Side-chain substitutions in an antibody Fv modelled against FliT

The target, flagellar protein FliT from Paraburkholderia piptadeniae: MTIEALTRVVQLTHEIHDAVRQRDWLRAEMLVSERSPLLMSLTREQSPHALVMIREIQTLDEQISEAARVGLDTLTQENAKARQRIQSVRQYHAVGML

The starting Fv: VH: QVQLQQSDAELVKPGASVKISCKASGYTFTDYPMHWAKQKPEQGLEWIGYIFPSDGNTKYNEKFKGKATLTADKSSSTAYMQLNSLTSEDSAVYFCKRYGFDHWGQGTTLTVSS VL: DIQMTQSPASLSVSVGETVTITCRASENINDLLAWYQQKQGKSPQLLVYAADYLEDGVPSRFSGSGSGTQYSLKINSLQSEDFGSYYCQHLFYIGPTFGGGTRLEIK

This is the structural model for those sequences.
């Protein structure tokens, strides 16, 4: 995944967060669908920029999940897949620090 | 080596406009957003906004909406910030900063005086 | 917007002392925080990113710590070249605001 693609994922995640806070569930679902293929291309990037962006996505996804309980089954499934890929990057970063 | 070269200091009159440039080298310009910050003498740093050169997407600190306009020229790898309707409150050093942690321009001093 | 409150605003200390600067975020920023050093007339330079990762080339006497809303920069055994201003910044892509700064002066 290029920095450009990862930056687009960060932008979309902020838009999803905003849609969920406004209870605009249709817009949130459309944005999740746009974000999904970019998330699925996530690789084990290790640059400082990539790690910071990934942590921001994780933080926002936790806030999104907390704010959106019912009616967001698709978003919840996308968040689980994204967290799995992001956790792989975090585990690598944590091991690299050892 | 990543470098951000900003345009020279400006001395302008109130009510004028100015356009500050930030020429990037040593990396792919379209891969990273460009942020801008303001620093008045003996004061802290204020985030102005960013532009993503790949698609022209911008976001502004609410305080600077209408004051600052951010643009980018992919062919010259140069980001621009235009400041309008200048007053003495706009006198400051302005920095461009590549998204990330360690790449700042050298700063452009703007002095607005009558 | 996330507000960053930095303290103290200034410190007057001697070479060899240990200094701690703090930064409080108005909401949880989940370690998305950087520390910068700025010498007078120069652009800021990165010291610490993601709360506690030291930038390459920064002396090991600098360290970052904290979590949630509370973060600190510690300088052990202060050197004469460490005087200047220090800023925290949260690293969210949108609205990455700065702390008010800390001026570190030689006593």
């Amino acid at each position: 995944m290029t920095i450009e693609a990862l930056t687009r994922v960060v932008q979309l995640t902020h838009e999803i967060h905003d849609a969920v806070r406004q209870r605009d569930w249709l817009r949130a679902e459309m944005l999740v669908s746009e974000r999904s293929p970019l998330l699925m291309s996530l690789t084990r990037e290790q640059s400082p920029h990539a790690l910071v962006m990934i942590r921001e996505i994780q933080t926002l996804d936790e806030q999104i999940s907390e704010a959106a309980r019912v009616g967001l089954d698709t978003l919840t499934q996308e968040n689980a897949k994204a967290r799995q890929r992001i956790q792989s990057v975090r585990q690598y970063h944590a091991v690299g620090m050892l | 080596q990543v470098q951000l070269q900003q345009s020279d200091a400006e001395l302008v009159k109130p009510g004028a406009s100015v356009k500050i440039s930030c020429k990037a080298s040593g990396y792919t310009f379209t891969d990273y957003p460009m942020h801008w910050a303001k620093q008045k003498p003996e004061q802290g740093l204020e985030w102005i906004g960013y532009i993503f050169p790949s698609d022209g997407n911008t976001k502004y600190n609410e305080k600077f909406k209408g004051k600052a306009t951010l643009t980018a020229d992919k062919s010259s790898s140069t980001a621009y910030m235009q400041l309008n309707s200048l007053t003495s409150e706009d006198s400051a050093v302005y920095f461009c900063k590549r998204y990330g942690f360690d790449h700042w321009g050298q700063g452009t001093t703007l002095t607005v005086s009558s | 917007d996330i507000q960053m409150t930095q303290s103290p605003a200034s410190l007057s200390v001697s070479v060899g002392e240990t200094v701690t600067i703090t930064c409080r975020a108005s909401e949880n920023i989940n370690d998305l925080l950087a520390w910068y050093q700025q010498k007078q007339g120069k652009s800021p330079q990165l010291l610490v990113y993601a709360a506690d990762y030291l930038e390459d080339g920064v002396p090991s006497r600098f360290s970052g710590s904290g979590s949630g809303t509370q973060y600190s920069l510690k300088i052990n055994s202060l050197q004469s070249e460490d005087f200047g201003s220090y800023y925290c910044q949260h690293l969210f892509y949108i609205g990455p605001t700065f702390g008010g700064g800390t001026r570190l002066e030689i006593k």

The site is helical, with one stretch running from Ile3 to Glu15 and another from Pro48 to Gln63. It mixes nonpolar residues such as Val10, Val52 and Met53 with charged ones such as Glu4, Arg55 and Glu56. Antibody residues carry H: or L: for the heavy or light chain and are numbered sequentially along each, while target residues have no prefix.

Every structure and outcome here comes from prediction, and none from a binding experiment. Each variant is built on the best design so far, called the reference, and compared with it.

The first variant changes L:Phe92 to Ser in CDR-L3, where the ring lies against Glu56 and Thr59. The substitution is predicted to be neutral and is not kept. Serine hydrogen bonds to Glu56, while a few contacts elsewhere fade, including that of L:Leu32 with Val52. The new polar contact may offset the lost packing.

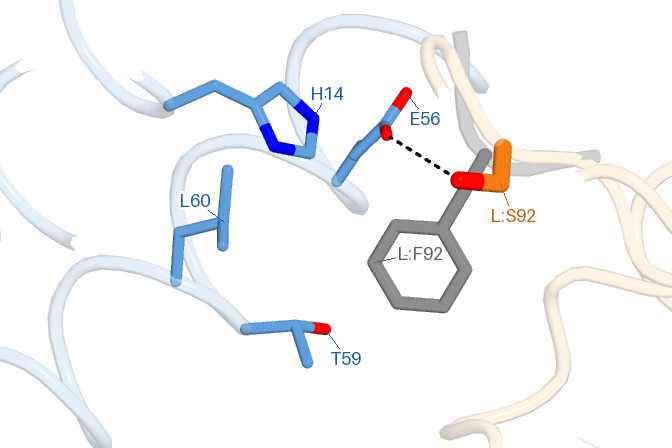
L:Phe92 to Ser beside His14, Glu56, Thr59 and Leu60, with the old side chain gray, the new one orange and target residues blue. The close-ups each come from a single predicted structure, whose polar contacts are dashed; the discussion ignores those that don't recur across predictions.

Next, H:Pro33 to Val, H:Asn57 to Phe and L:Leu32 to Trp are made together. The proline rests on Thr7, the asparagine grazes Gln11, and the leucine sits against Val52, Arg55 and Glu56. This variant comes out far behind in the prediction, with no reliable placement on the target. The larger aromatic side chains could crowd the interface, but no single substitution can be blamed.

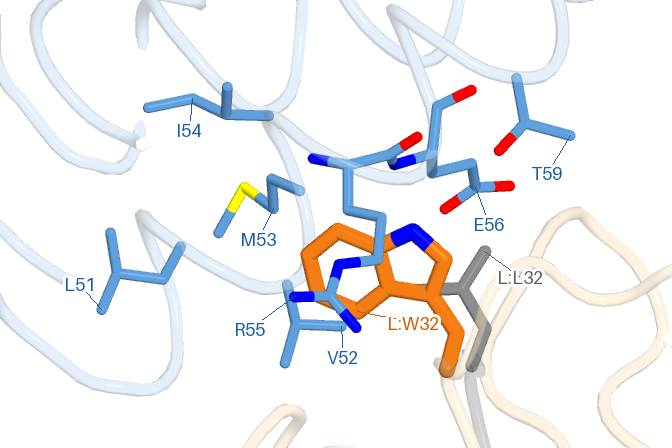
L:Leu32 to Trp near Val52, Arg55 and Glu56, with the variant superimposed on the earlier design's pose.

In CDR-L1, L:Asp31 lies against Arg55 and forms a salt bridge with it. Changing L:Asp31 to Phe is predicted to be strongly deleterious, and the model cannot settle on a pose. Phenylalanine has no charge to pair with the arginine, so losing the salt bridge is the likely cause.

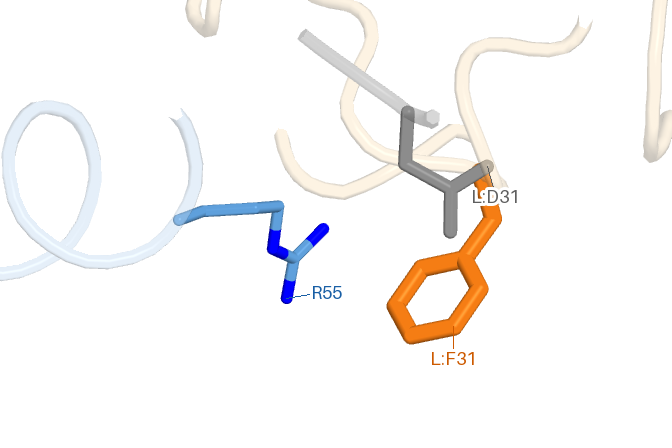
L:Asp31 to Phe next to Arg55, with the variant overlaid on the earlier design's pose.

L:Tyr93 to His alters a CDR-L3 residue that reaches both stretches. The tyrosine covers Thr7, Val10 and Gln11 and hydrogen bonds to Gln11, while its backbone bonds to Glu56. The variant is expected to be a much weaker binder, and its pose is uncertain. The smaller, more polar histidine ring probably covers the surface around Val10 poorly.

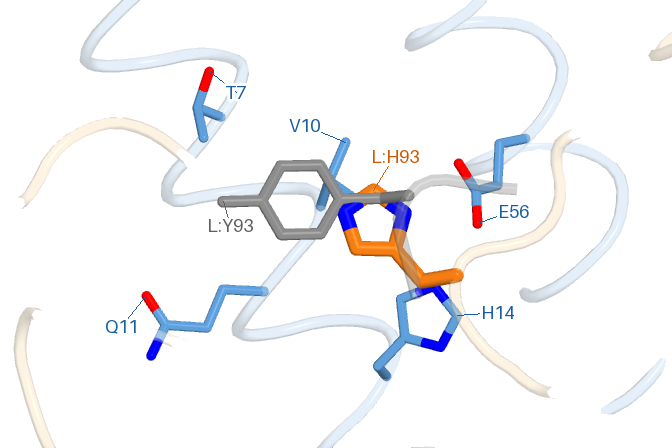
L:Tyr93 to His with Thr7, Val10, Gln11, His14 and Glu56.

Another variant combines H:Tyr50 to Gln, H:Phe101 to Trp and L:Phe92 to Leu. H:Tyr50 has no lasting target contact, H:Phe101 in CDR-H3 leans on Pro48 and Val52, and L:Phe92 touches Glu56 and Thr59. The result is far inferior by the score, with no dependable complex to inspect. Since L:Phe92 can give way to serine, suspicion falls more on the heavy-chain substitutions, though neither is tested alone.

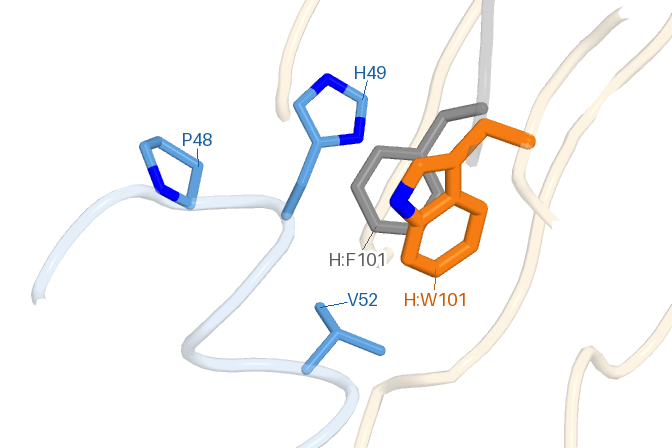
H:Phe101 to Trp beside Pro48, His49 and Val52.

H:Phe101 to Met is then paired with L:Tyr53 to Leu, replacing the ring on Pro48 and Val52 and a CDR-L2 tyrosine that only brushes Arg55. The pair comes out behind in the prediction, again without a trustworthy pose. Methionine may be a poor stand-in for a flat ring here, but the light-chain substitution could also contribute.

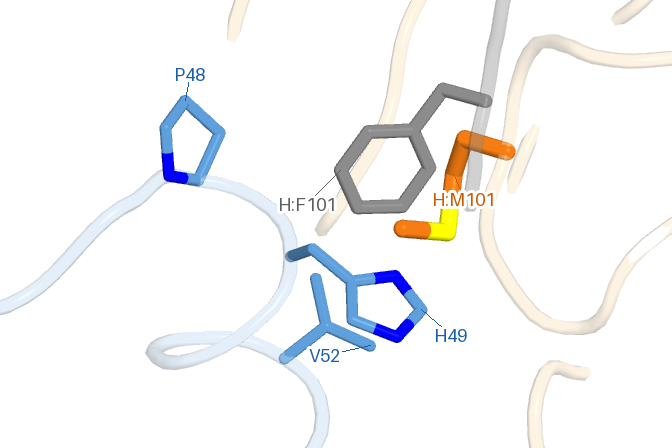
H:Phe101 to Met beside Pro48, His49 and Val52.

The next variant has H:Asn57 to Ser, H:Gly100 to Pro and L:Ile94 to Val. The asparagine and glycine only skim Gln11 and His49, respectively, and the isoleucine rests on His14. Together they are predicted to be beneficial, and this becomes the reference. Serine still skims Gln11 and valine still meets His14, but proline now packs against Ile3 and Met53. Elsewhere, H:Lys59 gains a salt bridge with Asp18, and H:Phe52 loses Thr7. Proline adds nonpolar surface and may stiffen CDR-H3, which is a plausible explanation, although the credit belongs to the set.

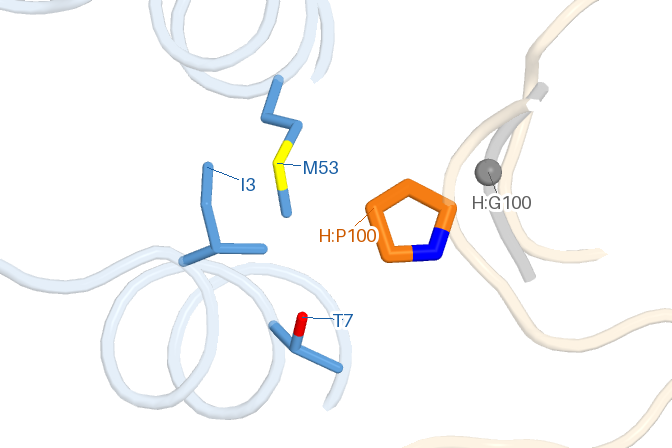
H:Gly100 to Pro with Ile3, Thr7 and Met53, the old binder superimposed on the new pose.

H:Tyr32 to Phe removes a hydroxyl in CDR-H1, where the tyrosine now lies along Ile3, Glu4 and Thr7 and hydrogen bonds to the Glu4 backbone. The variant is superior by the score and is carried forward. Phenylalanine keeps the same packing without the hydrogen bond. That bond seems dispensable, but the contacts do not explain the gain.

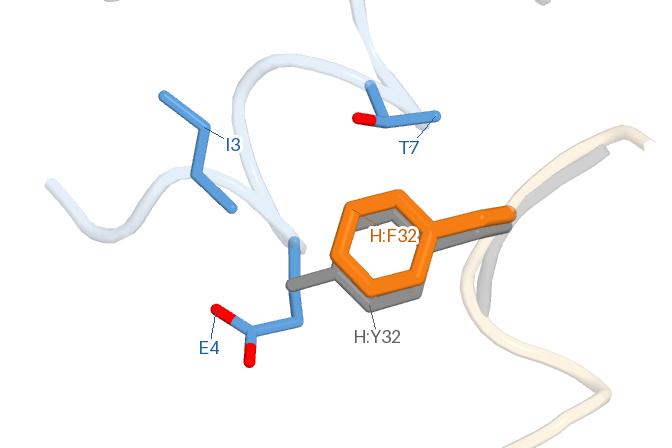
H:Tyr32 to Phe against Ile3, Glu4 and Thr7.

The framework residue L:Tyr49 spans Pro48, His49 and Val52 in this reference. With L:Tyr49 to His, the Fv is expected to be a weaker binder, so tyrosine stays. Histidine touches only His49, and H:Pro33 also slips off Thr7. The smaller ring apparently cannot reach the nonpolar Pro48 and Val52.

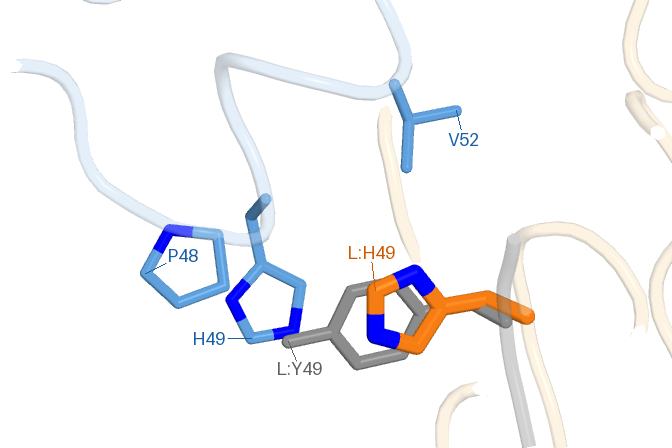
L:Tyr49 to His near Pro48, His49 and Val52.

L:Tyr93 to Met revisits the CDR-L3 tyrosine, which now contacts Val10, Gln11 and His14 and keeps its backbone bond to Glu56. This one comes out ahead in the prediction and takes over as the reference. Methionine lies on Thr7, Val10 and Gln11 with the backbone bond intact, while H:Phe52 regains Thr7 and L:Phe92 reaches Leu60. Taken with the histidine result, this suggests that the position needs nonpolar reach more than a ring or a polar tip.

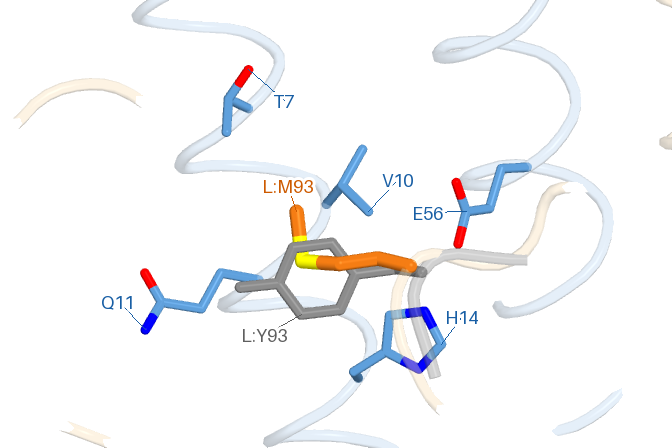
L:Tyr93 to Met among Thr7, Val10, Gln11, His14 and Glu56.

H:Phe101 to Thr is tried alone, with the ring currently against His49 and Val52. It is predicted to be deleterious and is dropped. Threonine makes no consistent target contact. H:Asp55 gains a salt bridge with Arg8, but H:Phe32 loses Thr7 and L:Glu55 loses a hydrogen bond to His49. Threonine is probably too short to fill the space the ring leaves.

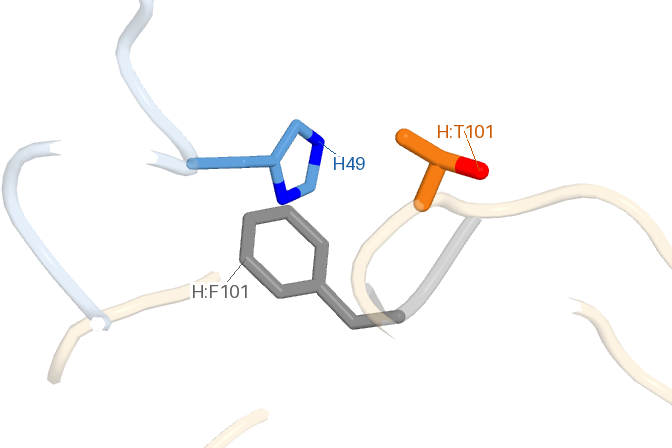
H:Phe101 to Thr near His49, with the old binder overlaid on the new pose.

L:Leu32 to Arg puts a charge where leucine touches Val52, Arg55 and Glu56. By the score the variant is about level with the reference, which stays. Arginine gives up Val52, lies along Arg55, Glu56 and Thr59, and hydrogen bonds to Thr59, while L:Asn30 and L:Phe92 lose their packing on that threonine. It looks like an even exchange of contacts.

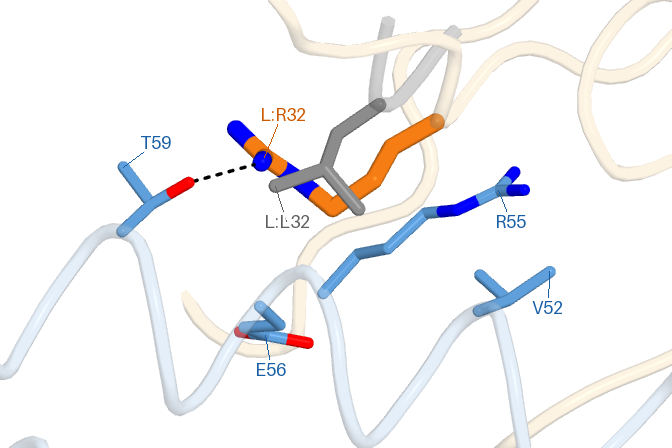
L:Leu32 to Arg with Val52, Arg55, Glu56 and Thr59.

L:Phe92 to Lys replaces a ring that by now touches His14, Glu56, Thr59 and Leu60. The predicted effect is neutral, and phenylalanine is retained. Lysine packs only against Glu56, with no salt bridge, while H:Lys59 pairs with Glu15. As with serine, the ring proves replaceable in the model, so its many contacts may contribute little.

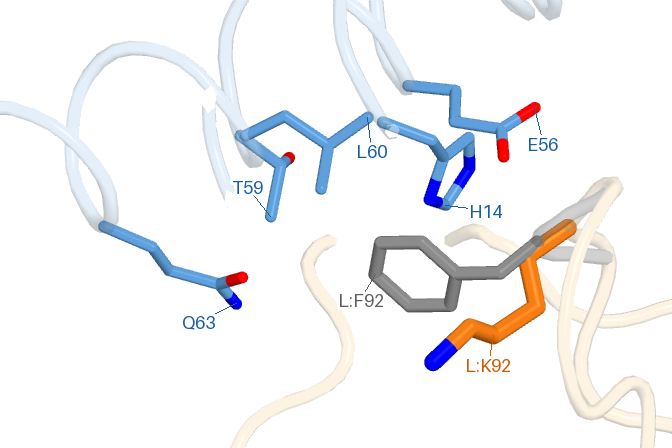
L:Phe92 to Lys near His14, Glu56, Thr59, Leu60 and Gln63.

H:Asp55 to Gly, H:Asp102 to Arg and L:Leu32 to Phe come as a group. H:Asp55 is at the fringe of Gln11, H:Asp102 has no stable target contact, and the leucine meets Val52, Arg55 and Glu56. The variant falls far behind in the prediction. Glycine makes no steady contact, arginine just reaches Pro48, and the new phenylalanine keeps Val52 and Glu56 but not Arg55. H:Phe32 also shifts from Glu4 and Thr7 to His49. Altered loop shape, charge reversal or ring bulk could each be responsible.

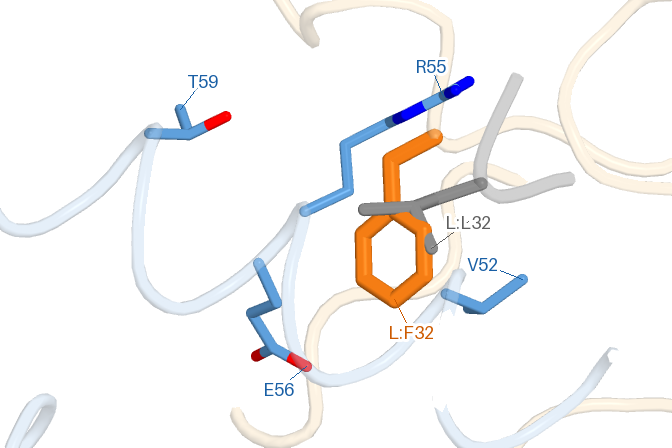
L:Leu32 to Phe beside Val52, Arg55, Glu56 and Thr59.

H:Phe32 to Tyr is combined with L:Tyr53 to Asn, restoring the hydroxyl to the ring on Ile3, Glu4 and Thr7 and shortening a side chain that now stays clear of the target. The variant is expected to be a stronger binder and becomes the reference. Tyrosine now sits on Ile3 and His49, and the asparagine makes no regular contact. The neighbouring H:Asp31 gains packing on Ile3 and hydrogen bonds to Thr7 and the Glu4 backbone, while the salt bridge to Asp18 disappears. CDR-H1 may be better seated, but the two substitutions cannot be separated, and the earlier gain with phenylalanine argues against a general preference for tyrosine.

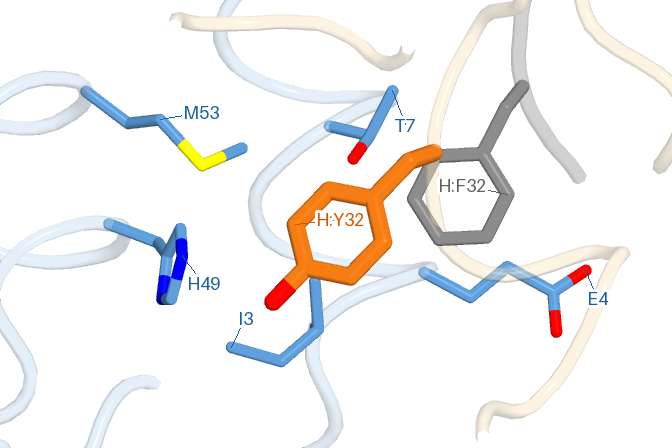
H:Phe32 to Tyr with Ile3, Glu4, Thr7, His49 and Met53.

That variant is the best overall, far ahead of the start in the prediction and with a confidently modelled interface. Its net substitutions are H:Asn57 to Ser, H:Gly100 to Pro, L:Tyr53 to Asn, L:Tyr93 to Met and L:Ile94 to Val.

The final Fv: VH: QVQLQQSDAELVKPGASVKISCKASGYTFTDYPMHWAKQKPEQGLEWIGYIFPSDGSTKYNEKFKGKATLTADKSSSTAYMQLNSLTSEDSAVYFCKRYPFDHWGQGTTLTVSS VL: DIQMTQSPASLSVSVGETVTITCRASENINDLLAWYQQKQGKSPQLLVYAADNLEDGVPSRFSGSGSGTQYSLKINSLQSEDFGSYYCQHLFMVGPTFGGGTRLEIK

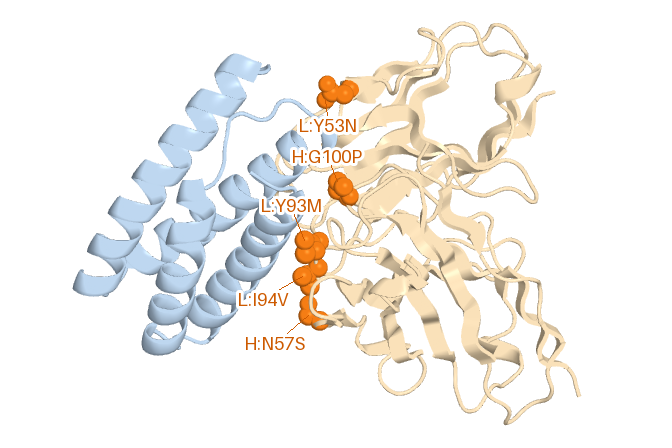
The whole final complex, with the target pale blue, the binder pale orange and side chains that differ from the start as orange spheres.

The predictions favor large rings over Pro48, His49 and Val52, supplied by H:Phe101 and L:Tyr49. H:Pro100 ends up beside them on His49 and Val52, though it is only tested as part of a group. They also favor an acidic partner for Arg55 at L:Asp31, and a long nonpolar side chain over Val10 and Gln11 at L:Met93, whose backbone bonds to Glu56. Near Ile3, either phenylalanine or tyrosine can serve at H:32, depending on context.

There is more freedom around Glu56 and Thr59, where L:92 accepts serine or lysine and L:32 accepts arginine, without predicted gain. The models argue against smaller polar residues at H:101, L:49 and L:93, and against trading the acid at L:31 for a ring. Aromatics at L:32 also deserve caution, although they appear only in combined variants.